Minibinder mutants against phosphopantetheine adenylyltransferase

Target, phosphopantetheine adenylyltransferase from Actinomycetes: MRRVIYPGSFDPVTNGHLDIIRRATAIYDQLVVGVMVNINKKCRFTVDERVDMLRELTADLDNVHVESSRDLLVDYCRREQFTAIIRGLRTVSDFDGELRMAQMNYNLAGVETIFMVTDQKHNFSSSLAKEVMHAGGNVSHLIAPTVANRMKERFL

Starting binder: MKKKEIAIIVVAKELDEKQEEFIKEFNKKQNVVVVISSKDAYEDFKKKYPEIIIHFLDDVKDLL

Computed backbone of the complex, before any changes:
Amino acid sequence: MRRVIYPGSFDPVTNGHLDIIRRATAIYDQLVVGVMVNINKKCRFTVDERVDMLRELTADLDNVHVESSRDLLVDYCRREQFTAIIRGLRTVSDFDGELRMAQMNYNLAGVETIFMVTDQKHNFSSSLAKEVMHAGGNVSHLIAPTVANRMKERFL
Amino acid sequence: MKKKEIAIIVVAKELDEKQEEFIKEFNKKQNVVVVISSKDAYEDFKKKYPEIIIHFLDDVKDLL
Repeated sequence: MRRVIYPGSFDPVTNGHLDIIRRATAIYDQLVVGVMVNINKKCRFTVDERVDMLRELTADLDNVHVESSRDLLVDYCRREQFTAIIRGLRTVSDFDGELRMAQMNYNLAGVETIFMVTDQKHNFSSSLAKEVMHAGGNVSHLIAPTVANRMKERFL
Repeated sequence: MKKKEIAIIVVAKELDEKQEEFIKEFNKKQNVVVVISSKDAYEDFKKKYPEIIIHFLDDVKDLL
């Protein structure tokens, strides 16, 4: 049984994140979507809100489990015995940092990193979604409607 | 003791021109293995870039 983790802040989850989730579930037996907690990072939504949005949007995927963790990723992988970490790649400039982390996680825990290239149509950040909403624009191609409603309630 | 160098596994459904350039750039820095899930895209990429290690997803899914 191959059980893999897709770690991130998901603050909030975007259509790009959901695309990677769906593609990973076609490859692996079980996918954990891990909301990683960093106490030094200010997030727009609480951990519980981010988990709730992810669970709502992945409820139709039987092999997806949404969890949160305060652990370092490598410790979480070791405890849960994930066979791989899934990471999305948007640009070449992100790659050097992602490669260093992949090498470190492999050296420390023996866990491989699988990079999934984001579809060009989903190559947008959650910060862009907020910016577009603030300007009165349509965000339906960036984030799910339920996410957009939560952003309106929180920030507008 | 030498261990095998980590290979970068990159999974895509299909690739556009910018994404192909992205993968070529990665392959200069690190050994890249490309896995493509669209059969047509796999055949096109394999023909276009014989120097890059590429697999069709259905052939290697159990190894990922």

All structures and outcomes here were predicted by computer, and none was measured in an experiment.

Mutant 1. The binder received F26->W, K29->A and D62->A. In its first helix, F26 had rested on target L89 and F95, and K29 had formed a salt bridge with target D96; D62, in the third helix, only grazed target R2. The mutant scored level with the starting sequence, which stayed the parent. W26 kept the same hydrophobic partners and A29 lost the salt bridge, so that charge pair appeared dispensable in this combination.

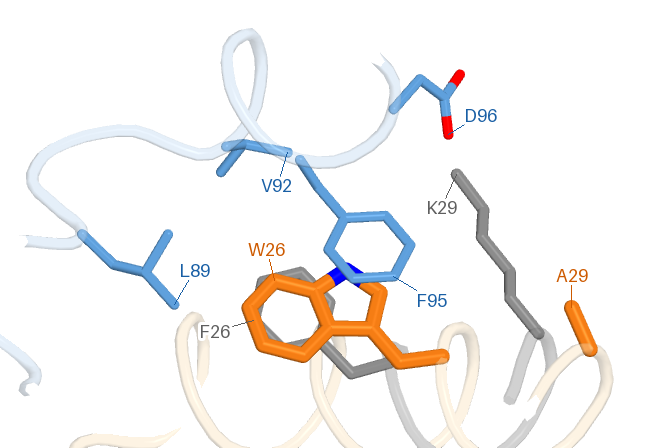
F26->W and K29->A beside target L89, V92, F95 and D96, with old side chains in gray, new ones in orange and target residues in blue. These views use one predicted model apiece and draw its polar contacts as dashes; the text follows the consensus of the predictions, so the two can differ.

Mutant 2. F22->E replaced a first-helix ring that lay against target L89, T91 and V92. The mutation was predicted to weaken binding and was dropped. The binder could no longer be placed with confidence, probably because a carboxylate is costly to bury against a largely nonpolar patch.

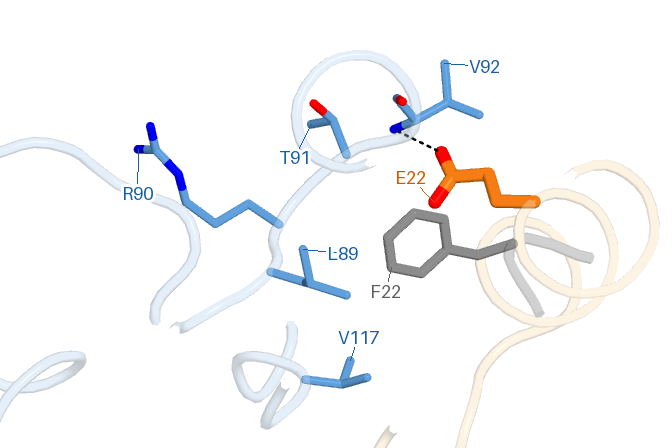
F22->E with target L89, R90, T91, V92 and V117.

Mutant 3. K18->I, L57->Y and L64->F were made together. Binder K18, in the first helix, had brushed target Q120, while third-helix L57 sat on target I27 and C-terminal L64 on target I27 and Y28. This mutant ranked far worse than the parent sequence and was discarded. No reliable binding mode emerged. The added rings may have crowded the surface around target I27, though no single mutation could be blamed.

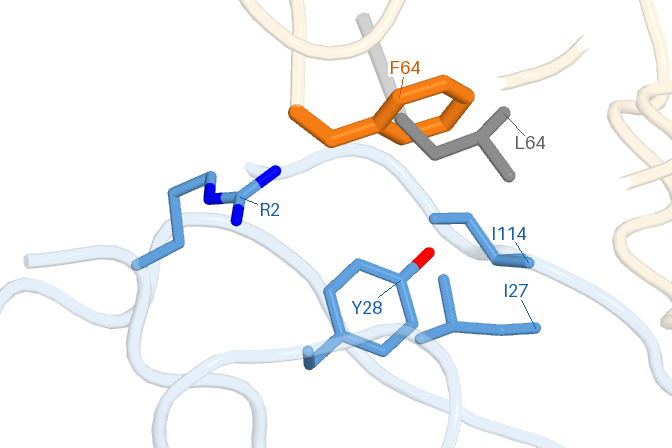
L64->F with target R2, I27, Y28 and I114.

Mutant 4. This mutant combined I9->L, K61->H and D62->G. I9, in the binder's first strand, had touched target I114 and paired its backbone with target F115. In the third helix, K61 made a backbone hydrogen bond to target R2 and leaned on target I27, and D62 lay just within reach of R2. A large predicted loss followed, and the parent was kept. The binder's placement became uncertain. Leucine favors strands less than isoleucine does and glycine tends to loosen helices, so either might have contributed.

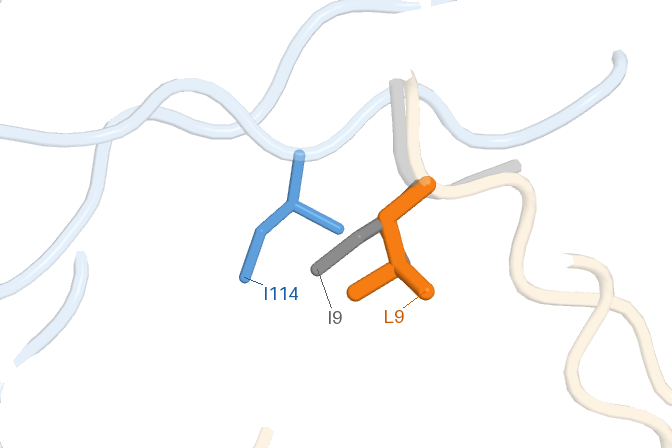
I9->L next to target I114.

Mutant 5. F22->I put a branched aliphatic side chain in place of the ring contacting target L89, T91 and V92. Predicted binding was essentially unchanged, and the mutation was not kept. I22 met the same residues, and binder L15 gained a contact with target V117. Taken with the glutamate result, this suggested that nonpolar character mattered more here than aromaticity.

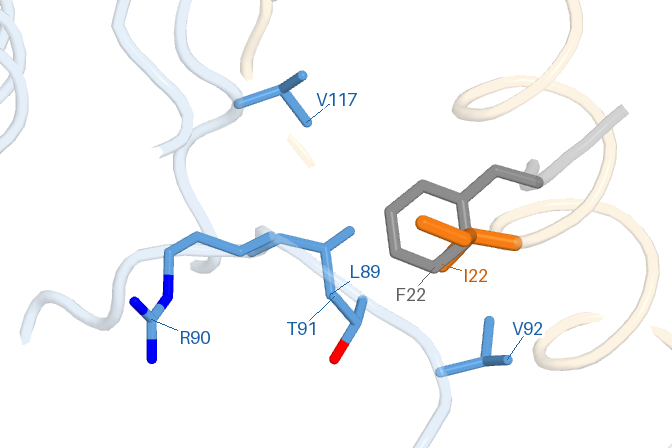
F22->I with target L89, R90, T91, V92 and V117.

Mutant 6. V11->I lengthened a first-strand residue that touched target M116, paired its backbone with target F115 and V117, and made a backbone hydrogen bond to target R23. It scored above the parent sequence and replaced it. I11 retained those interactions and also reached target I27 and I114. The extra carbon likely filled spare hydrophobic space while preserving the beta-branched shape that suits a strand.

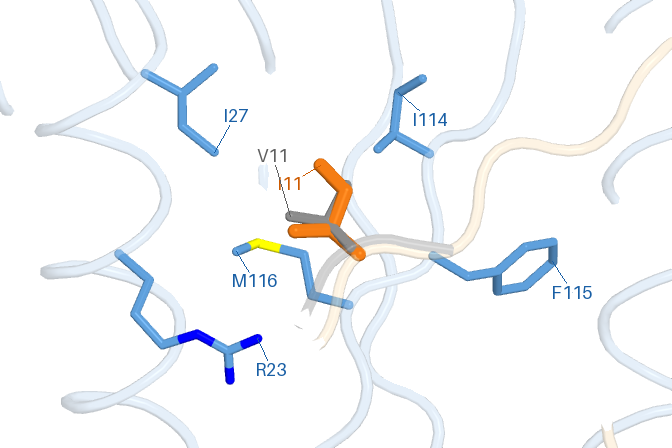
V11->I among target R23, I27, I114, F115 and M116.

Mutant 7. The mutations were A12->F, F26->W and L64->F. In the parent, binder A12 on the first strand touched target V117, F26 lay on target F95 and L99, and L64 on target I27 and Y28. The combination ranked worse and was set aside. Each larger side chain kept its partners, and binder L63 and F64 gained backbone hydrogen bonds to target R2. However, binder I11 lost its bond to target R23, binder F22 left target L89, and binder K29 parted from target D96. The added bulk may have shifted the binder, with the individual effects unresolved.

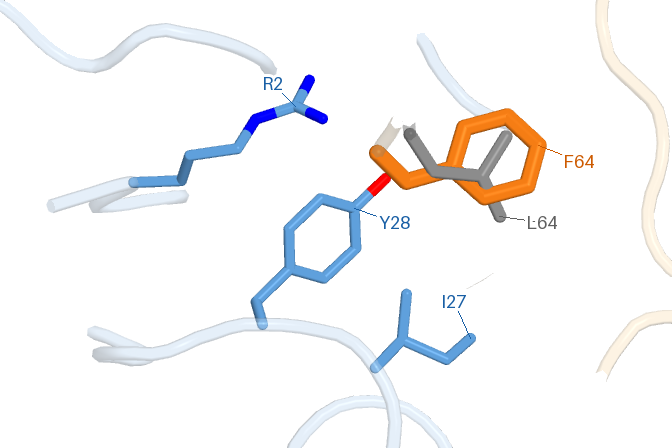
L64->F with target R2, I27 and Y28.

Mutant 8. I6->H, K18->E and F26->R were introduced at once. Binder I6, in the loop before the first strand, had touched target Y106; K18 had no stable partner; and F26 covered target F95 and L99. Together they were predicted to strengthen binding, and all were carried forward. H6 reached target E112 as well as Y106, E18 settled against target V92, and R26 held on to target L99. Binder F22 moved from target L89 toward D96 and L99, while the bonds from binder I11 to target R23 and binder K29 to target D96 disappeared. The first helix seemed to have resettled, but the gain could not be assigned to one mutation.

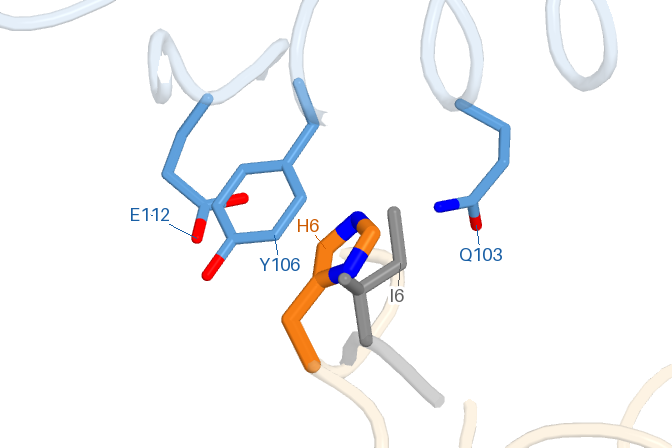
I6->H near target Q103, Y106 and E112.

Mutant 9. Q19->W changed a first-helix glutamine that only skimmed target R90, V92 and V117. The result was a predicted gain, and this became the parent sequence. W19 lay against target L89, T91, V92 and V117. Binder I8 and R26 picked up target F95, and R26 formed a salt bridge with target D96, while F22 gave up D96 and both F22 and R26 left target L99. The broad indole probably filled a hollow that glutamine had left mostly empty, repositioning the helix as it did so.

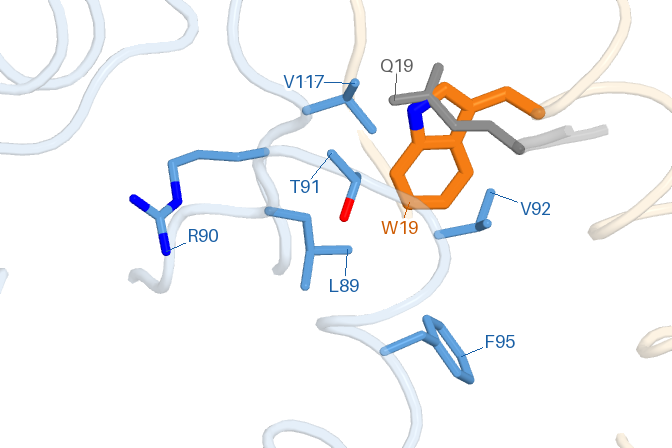
Q19->W with target L89, R90, T91, V92, F95 and V117.

Mutant 10. V10->I, V32->I and I54->V altered the binder's first, second and third strands, respectively. V10 had made only glancing contact with target F95, F115 and V117, and the other two had no lasting contact with the target. The mutant ranked better, so all three mutations were retained. I10 now rested firmly on target F95, while I32 and V54 still had no steady target partner. That new packing was a plausible cause, although changes within the binder's own fold could also have helped.

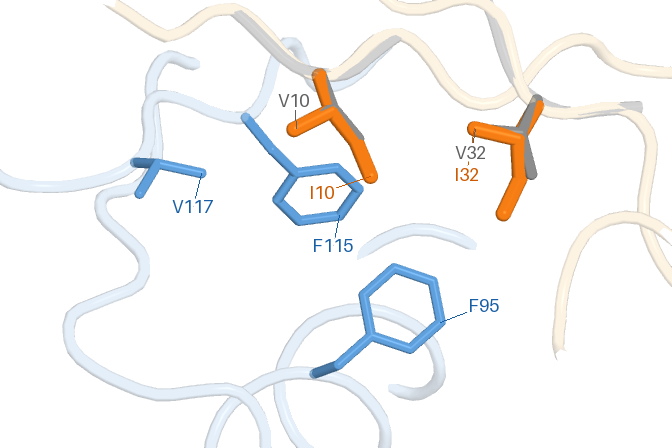
V10->I and V32->I, shown with target F95, F115 and V117.

Mutant 11. E18->D shortened the binder's acidic side chain lying against target V92. It scored about the same as the parent sequence, and glutamate stayed. D18 scarcely reached V92, which implied that this contact contributed little.

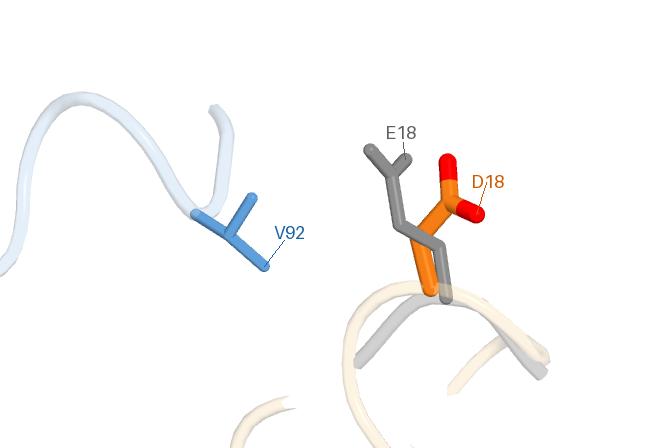
E18->D beside target V92.

Mutant 12. K61->D reversed the charge of the third-helix residue that made a backbone hydrogen bond to target R2. Binding was predicted to weaken, and lysine was kept. D61 hardly met R2, binder D62 lost its salt bridge to that arginine, and binder L64 came away from target I27 and Y28. An acid might seem a natural partner for R2, but aspartate is a poor helix former and may have disturbed the binder's whole C-terminal end.

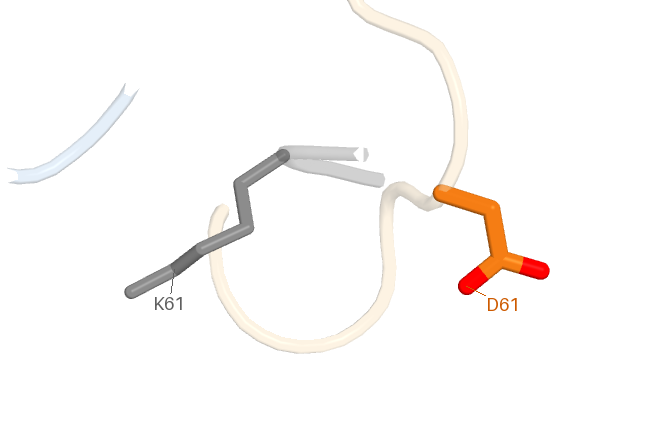
K61->D, with the old binder laid onto the new pose and no target residue close enough to be drawn.

Mutant 13. W19->Q restored the original glutamine where tryptophan had spanned target L89, T91, V92 and V117. The mutant scored below the parent sequence and was not adopted. Q19 contacted only target F95. Binder F22 returned to target D96 and L99, and binder R26 to L99, while binder I8 and I10 lost F95 and I8 also lost L99. The tryptophan thus appeared to support packing along the first strand as well as making its own contacts.

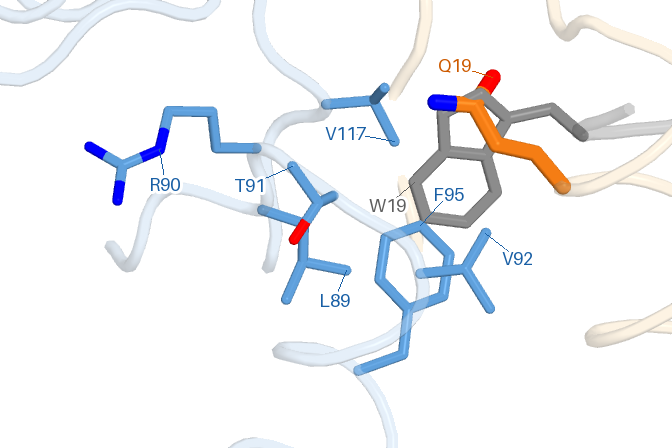
W19->Q with target L89, R90, T91, V92, F95 and V117.

Mutant 14. H6->K, W19->Q and R26->F were combined. Binder H6 had hydrogen-bonded to target Y106 and E112, W19 had occupied the site between target L89 and V117, and R26 had touched target F95 and paired with D96. This was a predicted loss, leaving the parent in place. K6 formed a salt bridge with target E112, F26 spread over target L89, F95, L99 and F115, and Q19 reached target V117, Q120 and the backbone of T118. Yet binder I8 and I10 again lost target F95. Removing the tryptophan had been unfavorable alone, and the new contacts apparently did not make up for it.

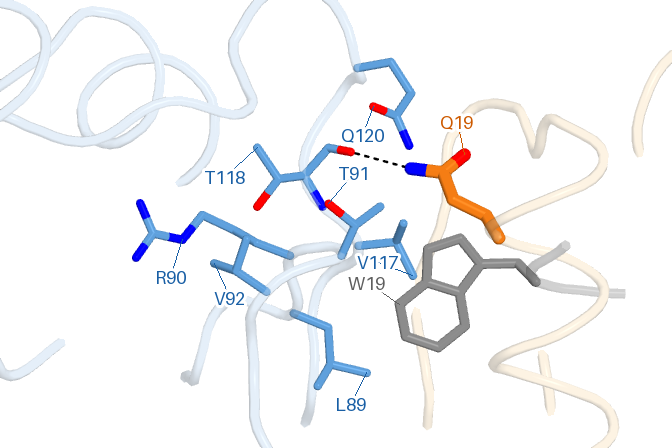
W19->Q with target L89, R90, T91, V92, V117, T118 and Q120.

Mutant 15. This one carried I9->L, F22->Q and Q30->F. Binder I9 had touched target I114 and paired with F115, F22 had rested on target V92 and F95, and Q30, in the loop after the first helix, had grazed target F95 and L99. It scored far below the parent sequence, and none of the mutations was kept. L9 and Q22 held the same partners and F30 met target L99, although binder I8 lost target F95 and binder D62 lost its salt bridge to target R2. The contacts did little to explain so large a drop. A polar residue at 22 and leucine at 9 were both suspects, each having appeared in an earlier predicted loss.

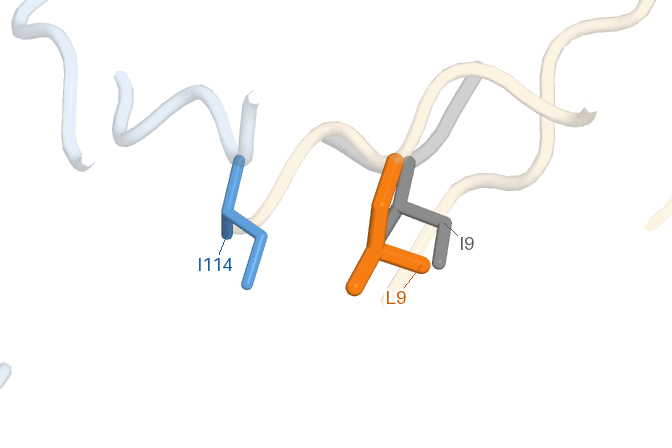
I9->L next to target I114.

Mutant 16. W19->L placed a smaller hydrophobic residue at the site bounded by target L89, T91, V92 and V117. It was predicted to weaken binding sharply, so tryptophan remained. L19 reached only target F95 and V117; binder I8 and R26 lost F95, and binder L15 lost V117. Hydrophobicity alone seemed insufficient without the indole's size and flat shape, though the contacts did not show why leucine fell further than glutamine.

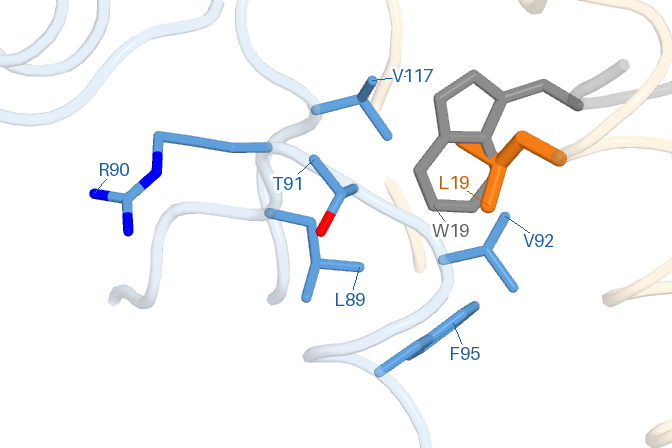
W19->L with target L89, R90, T91, V92, F95 and V117.

Mutant 17. H6->I restored the starting residue where histidine had hydrogen-bonded to target Y106 and E112. The ranking barely moved, and histidine was retained. I6 simply lay against Y106. The hydrogen bonds therefore seemed to add little, hinting that mutant 8 had owed more to its other mutations.

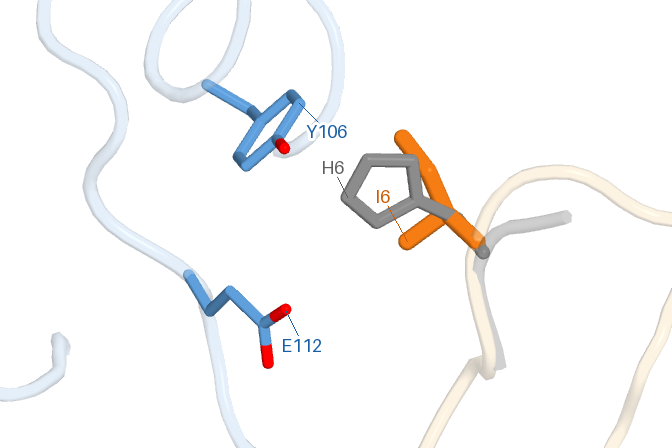
H6->I beside target Y106 and E112.

The best design was mutant 10, which ranked far better than the starting binder and had a confidently predicted interface. It carried I6->H, V10->I, V11->I, K18->E, Q19->W, F26->R, V32->I and I54->V.

Final binder: MKKKEHAIIIIAKELDEEWEEFIKERNKKQNIVVVISSKDAYEDFKKKYPEIIVHFLDDVKDLL

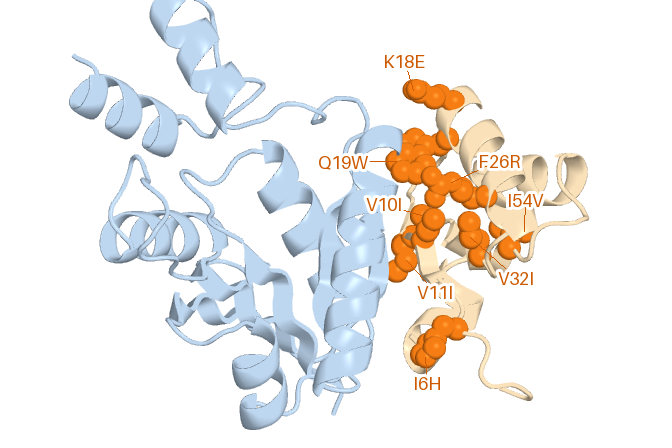
The whole final complex, with the target in pale blue, the binder in pale orange and the side chains that differ from the start as orange spheres.

Overall, the predictions favored a binder strand that paired with the backbone of target F115 and V117 and carried isoleucines at positions 8 to 11. Binder I8 and I10 faced target F95, while I9 and I11 faced target I114, with I11 also on M116. Isoleucine at 11 had the clearest support, having outranked valine as a single mutation.

In the binder's first helix, the predictions favored tryptophan at 19 against target L89, T91, V92 and V117, and a nonpolar residue, phenylalanine or isoleucine, at 22 near target V92. Binder R26 suited the boundary between target F95 and D96, although its effect was never isolated. Positions 6 and 18 tolerated some variation. At the C-terminal end, the favored arrangement kept binder L57 and L64 on target I27, with K61 and D62 engaging target R2.

The single mutations to avoid, by these predictions, were glutamine or leucine at binder position 19, glutamate at 22 and aspartate at 61. Leucine at 9 and phenylalanine at 64 appeared only in mutants that ranked worse, but always with other mutations, so the case against them was less certain.